The target is the bromodomain of human tyrosine-protein kinase BAZ1B.

Target sequence: RRQSLELQKCEEILHKIVKYRFSWPFREPVTRDEAEDYYDVITHPMDFQTVQNKCSCGSYRSVQEFLTDMKQVFTNAEVYNCRGSHVLSCMVKTEQCLVALLHKH

Starting nanobody, numbered sequentially along the chain: EVQLLESGGGEVQPGGSLRLSCAASGFTISDYFMSWYRQAPGKQREWVSTIYDDGGILYAESVKGRFTISRDNAKNTLYLQMSSLRAEDTAVYYCARRNYGGRFEYYDSFDVWGQGTLVTVKP

Predicted structure:
Amino acid sequence: RRQSLELQKCEEILHKIVKYRFSWPFREPVTRDEAEDYYDVITHPMDFQTVQNKCSCGSYRSVQEFLTDMKQVFTNAEVYNCRGSHVLSCMVKTEQCLVALLHKH
Amino acid sequence: EVQLLESGGGEVQPGGSLRLSCAASGFTISDYFMSWYRQAPGKQREWVSTIYDDGGILYAESVKGRFTISRDNAKNTLYLQMSSLRAEDTAVYYCARRNYGGRFEYYDSFDVWGQGTLVTVKP
């Protein structure tokens, strides 16, 4: 019951993150057309649409599982993209937004 | 035909200022993410700043507080106001239009690229 309420808050946070201006690189799975070698380099792909689907299907058993997937999105961006790139700057801003939203909840 | 043309480069003393312009033709710049990049001799091209279609702005850490990106939609022109220039800012500066489908900024992911304008900060 308490964990179900906390997971509902996670889903609300995700909706706000998806609307955040700088989250655009992470809203959908990376396609091979966008980055041909992405799935050769990244072994655990994750994106905010996949997180949303998992929330909707009740796949998360805890807030920790949700946060692990959210962190995976950012870790993948760090592994794949060059330092100083536009995508990594977006990642930093999006992660800051997530931290701020977590403090409010 | 879709084109981007940079201008405004030149030589400047350290601490000086320059304003770069990027005239766009064949498309409306406010419909796209528009970016500045730069390439110093012997180095890879690096991202400088982006202005989003909704007016949002993002800067690379190395230029934050010194450079200002803007656009004039009536003139269909993108600008980069550079101040407090340093030797490390010496580079050819390019404007670029982002492909709507691209989320990763490798040089091959842009669909329109300017010819570049040289900025030299003298010792």
């Amino acid at each position: 019951r308490r964990q179900s309420l906390e997971l509902q808050k996670c889903e609300e946070i995700l909706h706000k993150i998806v609307k955040y201006r700088f989250s655009w690189p992470f809203r959908e799975p990376v396609t091979r057309d966008e980055a041909e070698d992405y799935y050769d380099v990244i072994t655990h792909p994750m994106d905010f649409q996949t997180v949303q689907n998992k929330c909707s299907c009740g796949s998360y058993r805890s807030v920790q599982e949700f946060l692990t997937d959210m962190k995976q999105v950012f870790t993948n961006a760090e592994v794949y993209n060059c330092r100083g790139s536009h995508v990594l700057s977006c990642m930093v801003k999006t992660e800051q937004c997530l931290v701020a939203l977590l403090h409010k909840h | 035909e879709v084109q981007l043309l940079e201008s405004g480069g030149g030589e400047v003393q350290p601490g000086g200022s320059l304003r770069l312009s990027c005239a766009a033709s064949g498309f409306t710049i406010s419909d796209y993410f528009m970016s500045w990049y730069r390439q110093a001799p012997g180095k890879q091209r690096e991202w400088v700043s982006t202005i989003y279609d909704d007016g949002g702005i993002l800067y690379a850490e190395s230029v934050k507080g010194r450079f200002t990106i803007s656009r004039d939609n009536a003139k269909n022109t993108l600008y980069l106001q550079m101040s407090s220039l340093r030797a490390e800012d010496t580079a050819v500066y390019y404007c670029a239009r982002r492909n709507y489908g691209g989320r990763f900024e490798y040089y091959d992911s842009f669909d329109v690229w300017g010819q570049g304008t040289l900025v030299t900060v003298k010792p």

All structures and binding outcomes here are predicted by computer, and none has been measured in an assay.

Trial 1 makes N99R, which ranks about the same as the parent, the best design so far. Neither side chain at this CDR3 position holds a steady contact with the target, so the added charge has no evident partner. The starting nanobody remains the parent.

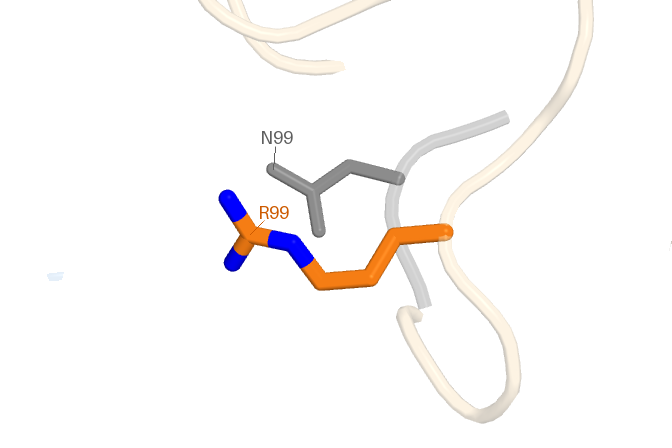
N99R, with no target residue near enough to draw; close-ups show old side chains in gray, new ones in orange and target residues in blue. Each close-up shows one of several predicted models, with close polar atoms joined by dashes; some don't hold up in repeat predictions, and the text doesn't count them.

Trial 2, I57T+L58D+E105D+Y107D, also ranks level with the parent and is set aside. In CDR2, D58 gives up leucine's packing against target S89 and C90, stays against F22, and forms a hydrogen bond to H86 and a salt bridge with K93. Binder D105 reaches target S85 and the H86 backbone, while positions 57 and 107 make little or no contact. Gains and losses may cancel.

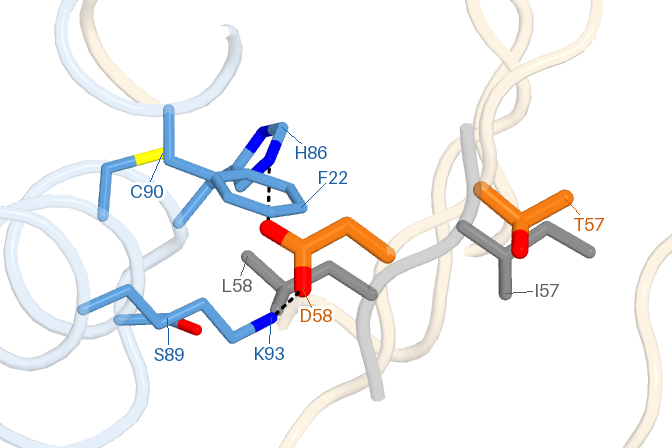
L58D and I57T, with target F22, H86, S89, C90 and K93.

In trial 3, I29L+F33W+L58D+N99R ranks better and becomes the parent. D58 again trades packing for polar bonds to target H86 and K93, and W33 lays a larger ring against target W24. Framework W47 gains a backbone hydrogen bond with target G84, whereas L29 and R99 have no steady contacts. The gain cannot be assigned to any one mutation.

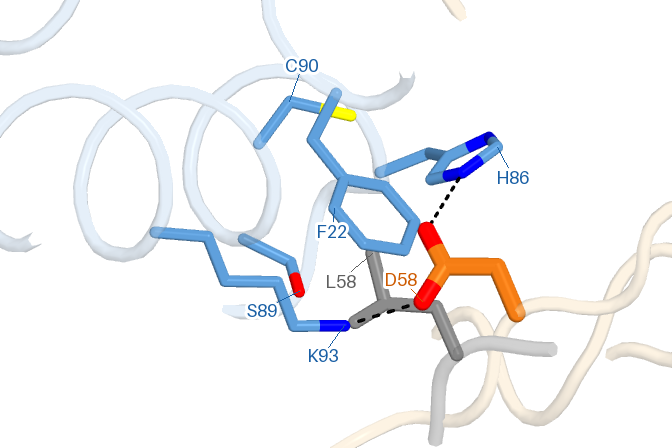
L58D among target F22, H86, S89, C90 and K93.

Y106S, in trial 4, leaves the ranking essentially unchanged and is not kept. The tyrosine rests on target Y80 and hydrogen-bonds to its backbone and to N81, while serine bonds to the backbone of target E34 instead. A small polar residue can apparently make up for the ring by finding another partner.

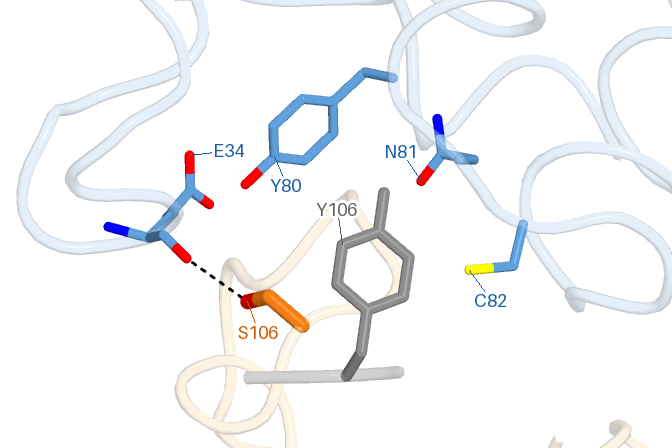
Y106S, with target E34, Y80, N81 and C82.

Trial 5 combines W33F+Y52F+Y106S+Y107D and ranks far worse. The nanobody can no longer be placed reliably, so its new contacts are unknown. In the parent, Y52 hydrogen-bonds to target W24 and H86, and Y107 to target D37 and Y80. Removing the Y52 hydroxyl is a plausible cause, but it is not tested alone.

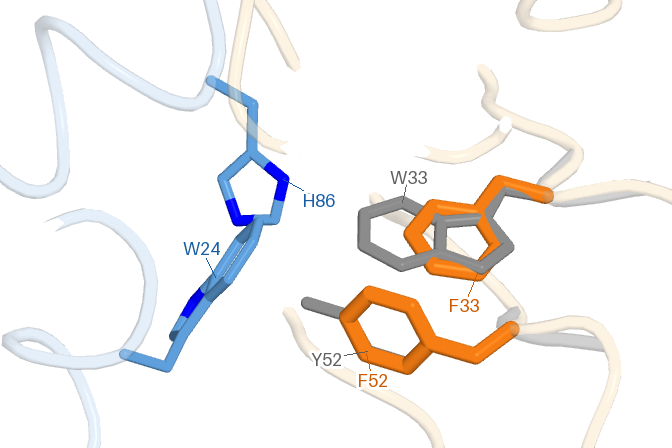
Y52F and W33F by target W24 and H86, with the old binder laid onto the new pose.

With E105D, trial 6 ranks better, and the mutation is carried forward. Both acids lie against target S85 and H86 and hydrogen-bond to the H86 backbone, but aspartate also bonds to the backbone of V87. These target residues begin a helix, where free backbone NH groups suit a carboxylate, and the shorter side chain probably presents its charge more precisely.

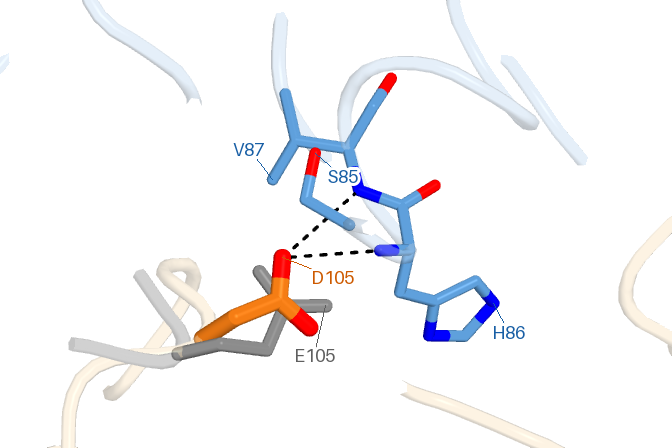
E105D beside target S85, H86 and V87.

Trial 7, D58S+G101N+F104E+D105Y, ranks far worse and yields no dependable pose. It removes the acids that engage target K93 and the helix start. It also puts a charge in place of F104, which nestles among target V30, E34, A35, Y38 and Y80. Glutamate should suit that largely nonpolar patch poorly, though any of the mutations could contribute.

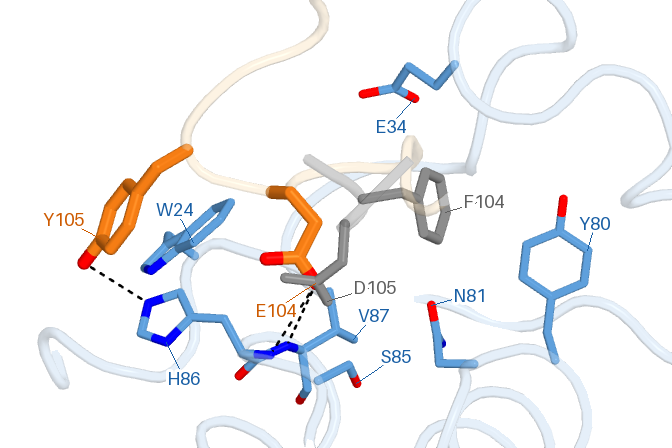
F104E and D105Y, with target W24, E34, Y80, N81, S85, H86 and V87.

Trial 8 tests Y106N, which ranks worse. The tyrosine's packing against target Y80 disappears, and asparagine only grazes target E34. Unlike the earlier serine, it forms no replacement hydrogen bond, which may explain the drop.

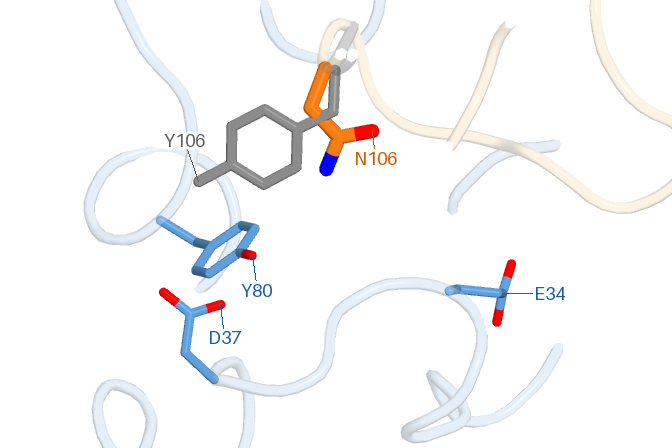
Y106N, with target E34, D37 and Y80.

M34I, in trial 9, probably ranks worse and is dropped. This CDR1 position has no steady target contact with either side chain. Any effect is presumably indirect: binder F104 loses target E34 and A35 and gains V87, while binder R103 shifts its packing from target V30 to E28.

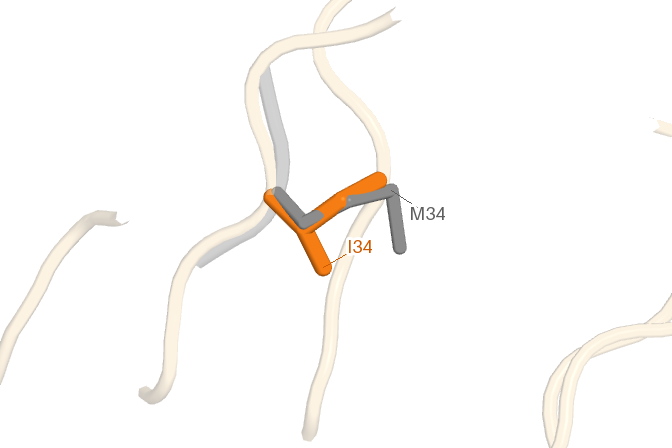
M34I, with no target residue close enough to show.

Trial 10 makes M34I+I57T+Y106N+D108P, ranks far better and supplies the next parent. N106 now hydrogen-bonds to the backbone of target E34, and R98 settles against target W24. T57 only brushes target F22, and I34 and P108 have no steady contacts, so the interface explains little of so large a gain. Proline may stiffen CDR3 in a useful shape, but it is not isolated. Mutations that look unfavorable alone can thus belong to a favorable combination.

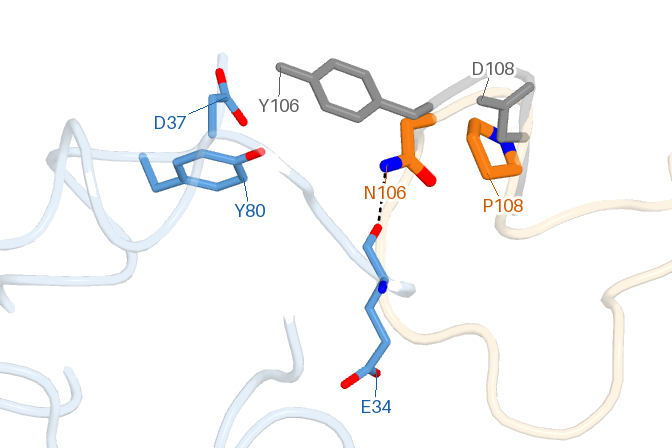
Y106N and D108P, with target E34, D37 and Y80.

In trial 11, the reversion D58L ranks worse. Leucine recovers packing against target S89 and C90 but forfeits the bond to H86 and the salt bridge with K93. Binder K64 now lies near the like charge of target K93, and binder W47 loses its backbone bond to target G84. In this parent, the polar arrangement seems worth more than the packing.

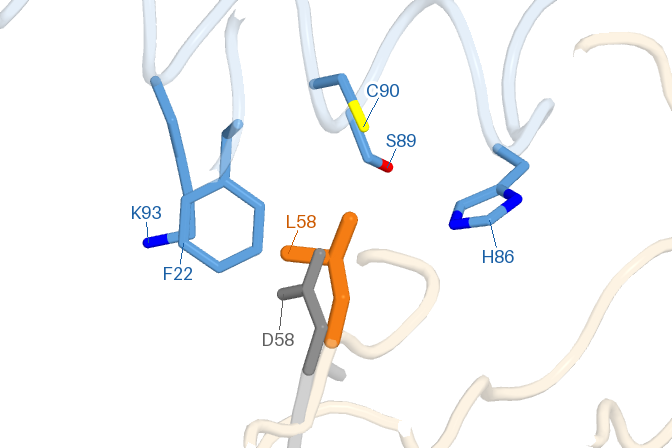
D58L, with target F22, H86, S89, C90 and K93.

Trial 12, D58V, ranks far worse, with no trustworthy placement on the target. Valine cannot make aspartate's polar bonds, and its short, branched side chain may also fail to reach the surface that leucine covers.

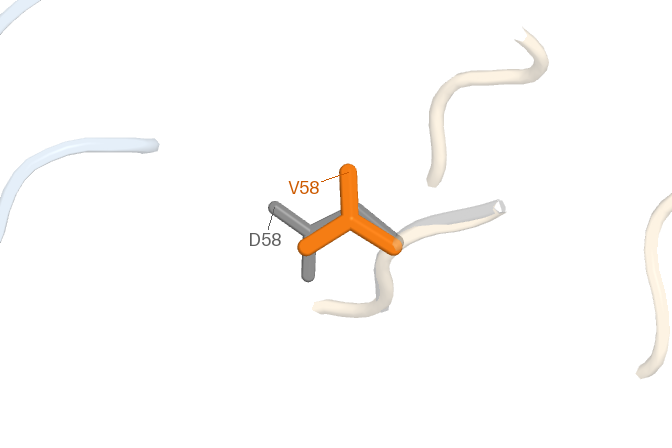
D58V, with the old binder laid onto the new pose and no target residue in drawing range.

D58Y follows in trial 13 and likewise ranks far worse. The pose is too uncertain to interpret, but a neutral, bulky ring would lose the salt bridge and may not fit beside target F22, H86 and K93.

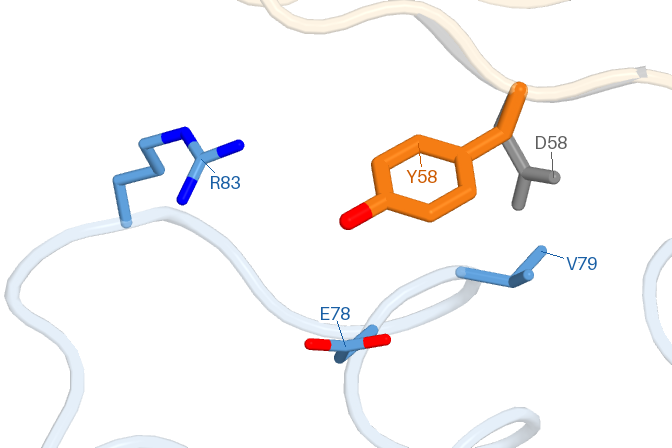
D58Y and target E78, V79 and R83, with the old binder laid onto the new pose.

Trial 14 makes W33F and ranks on a par with the parent, so W33 stays. Either ring lies against target W24, and with phenylalanine, binder Y52 adds packing against target W24 and H86. The extra bulk of tryptophan appears dispensable here.

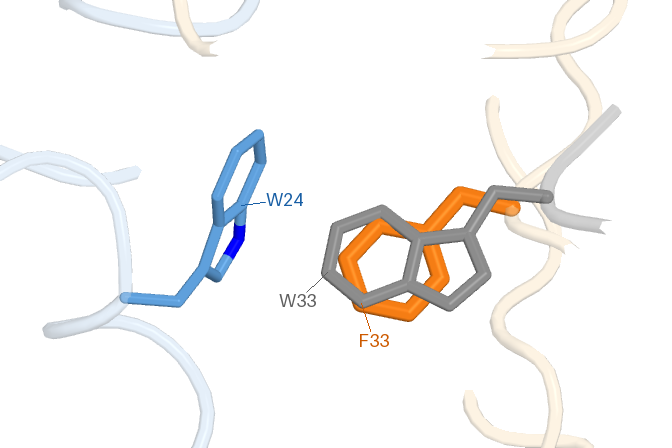
W33F beside target W24.

For trial 15, G56W+R98V+F104Y+D105H ranks far worse, and no reliable pose emerges. The set puts a large ring near target R21, shortens the residue lying on target W24, adds a hydroxyl to binder F104 and removes the carboxylate at the target's helix start. Each could be harmful, and their effects cannot be separated.

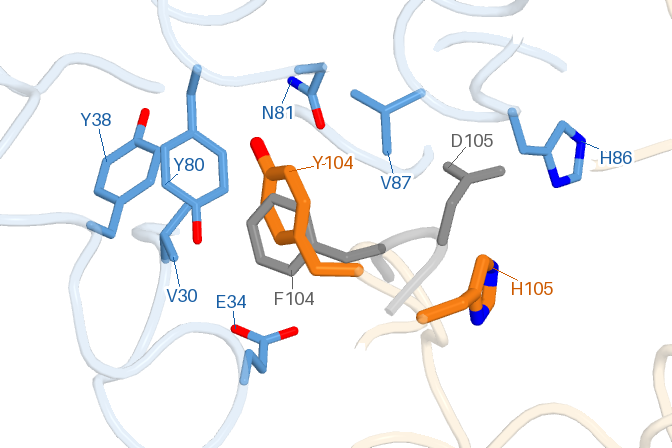
F104Y and D105H, with target V30, E34, Y38, Y80, N81, H86 and V87.

Trial 16, D58L+R98Y+N106F+Y107D, also ranks far worse and leaves the pose unresolved. D58L is already costly in this parent. Aromatic rings at 98 and 106 may additionally disturb the contacts with target W24 and the E34 backbone.

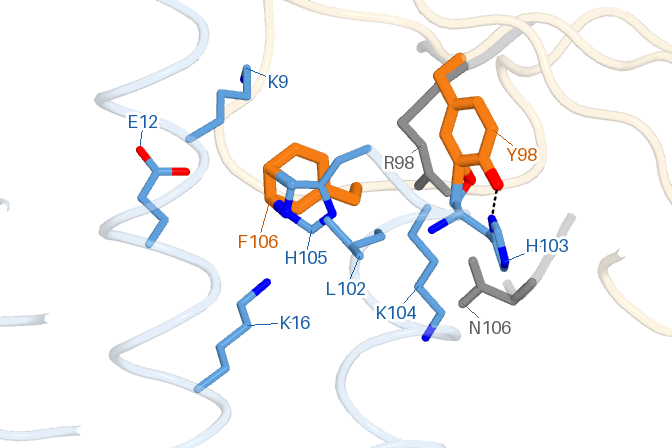
R98Y and N106F with target K9, E12, K16, L102, H103, K104 and H105, the old binder laid onto the new pose.

Y107D alone, in trial 17, ranks slightly better and is kept. In this parent Y107 has no steady target contact, and neither does its replacement, so the contacts do not explain the small gain.

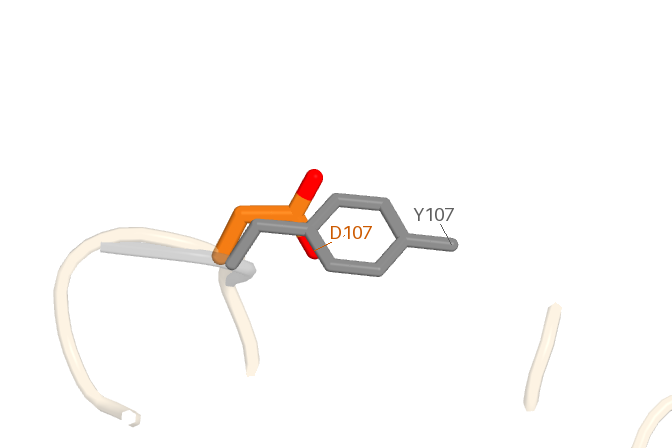
Y107D, with no target residue near enough to draw.

Trial 18 applies D58L to this parent and ranks about the same, leaving D58 in place. Leucine lies against target F22, S89 and K93 without aspartate's polar bonds. The close approach of binder K64 to target K93 seen in trial 11 does not appear, which may be why the exchange is tolerated here.

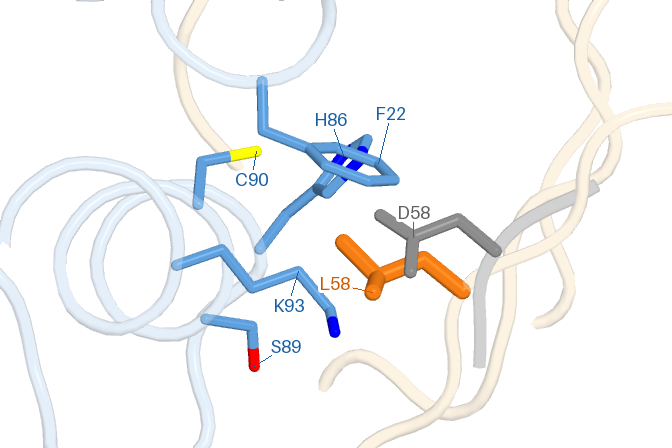
D58L among target F22, H86, S89, C90 and K93.

The best design overall comes from trial 17. It carries I29L+F33W+M34I+I57T+L58D+N99R+E105D+Y106N+Y107D+D108P, ranks far better than the start and has a confidently predicted interface.

Final sequence: EVQLLESGGGEVQPGGSLRLSCAASGFTLSDYWISWYRQAPGKQREWVSTIYDDGGTDYAESVKGRFTISRDNAKNTLYLQMSSLRAEDTAVYYCARRRYGGRFDNDPSFDVWGQGTLVTVKP

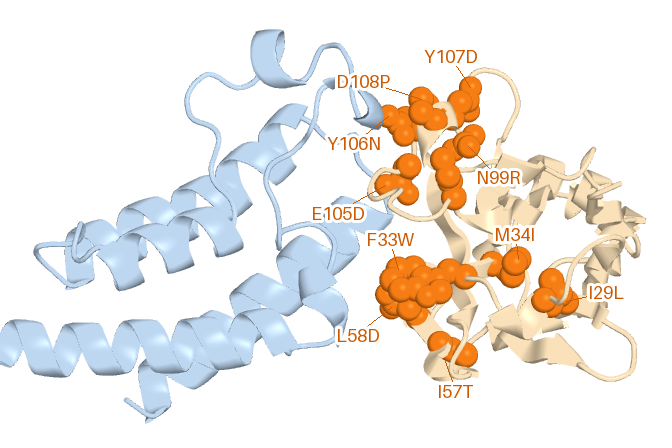
The final complex, with the target pale blue, the binder pale orange and side chains that differ from the start as orange spheres.

The predictions favor a binder that surrounds target H86 and reaches across to the patch around V30. The clearest preference is for aspartate at binder 105, bonding to the backbone of target H86 and V87. At binder 58 they favor aspartate facing target H86 and K93, with leucine tolerated in some backgrounds. Position 33 accepts tryptophan or phenylalanine against target W24. A small polar residue at 106 is acceptable when it bonds to the target E34 backbone, and the largest gain pairs N106 with I34, T57 and P108.

Other positions carry the modelled interface without being tested singly. Binder F104 fills the patch of target V30, A35, Y38 and Y80, while binder R103 bonds to the target's P25, E28 and P29 backbone and pairs with E34. Binder D54 pairs with target R21, binder R98 rests on target W24, and the binder's aromatic W47 and Y52 engage target H86.

The predictions disfavor valine or tyrosine at 58, as well as combinations that replace Y52, R98, or F104 and D105.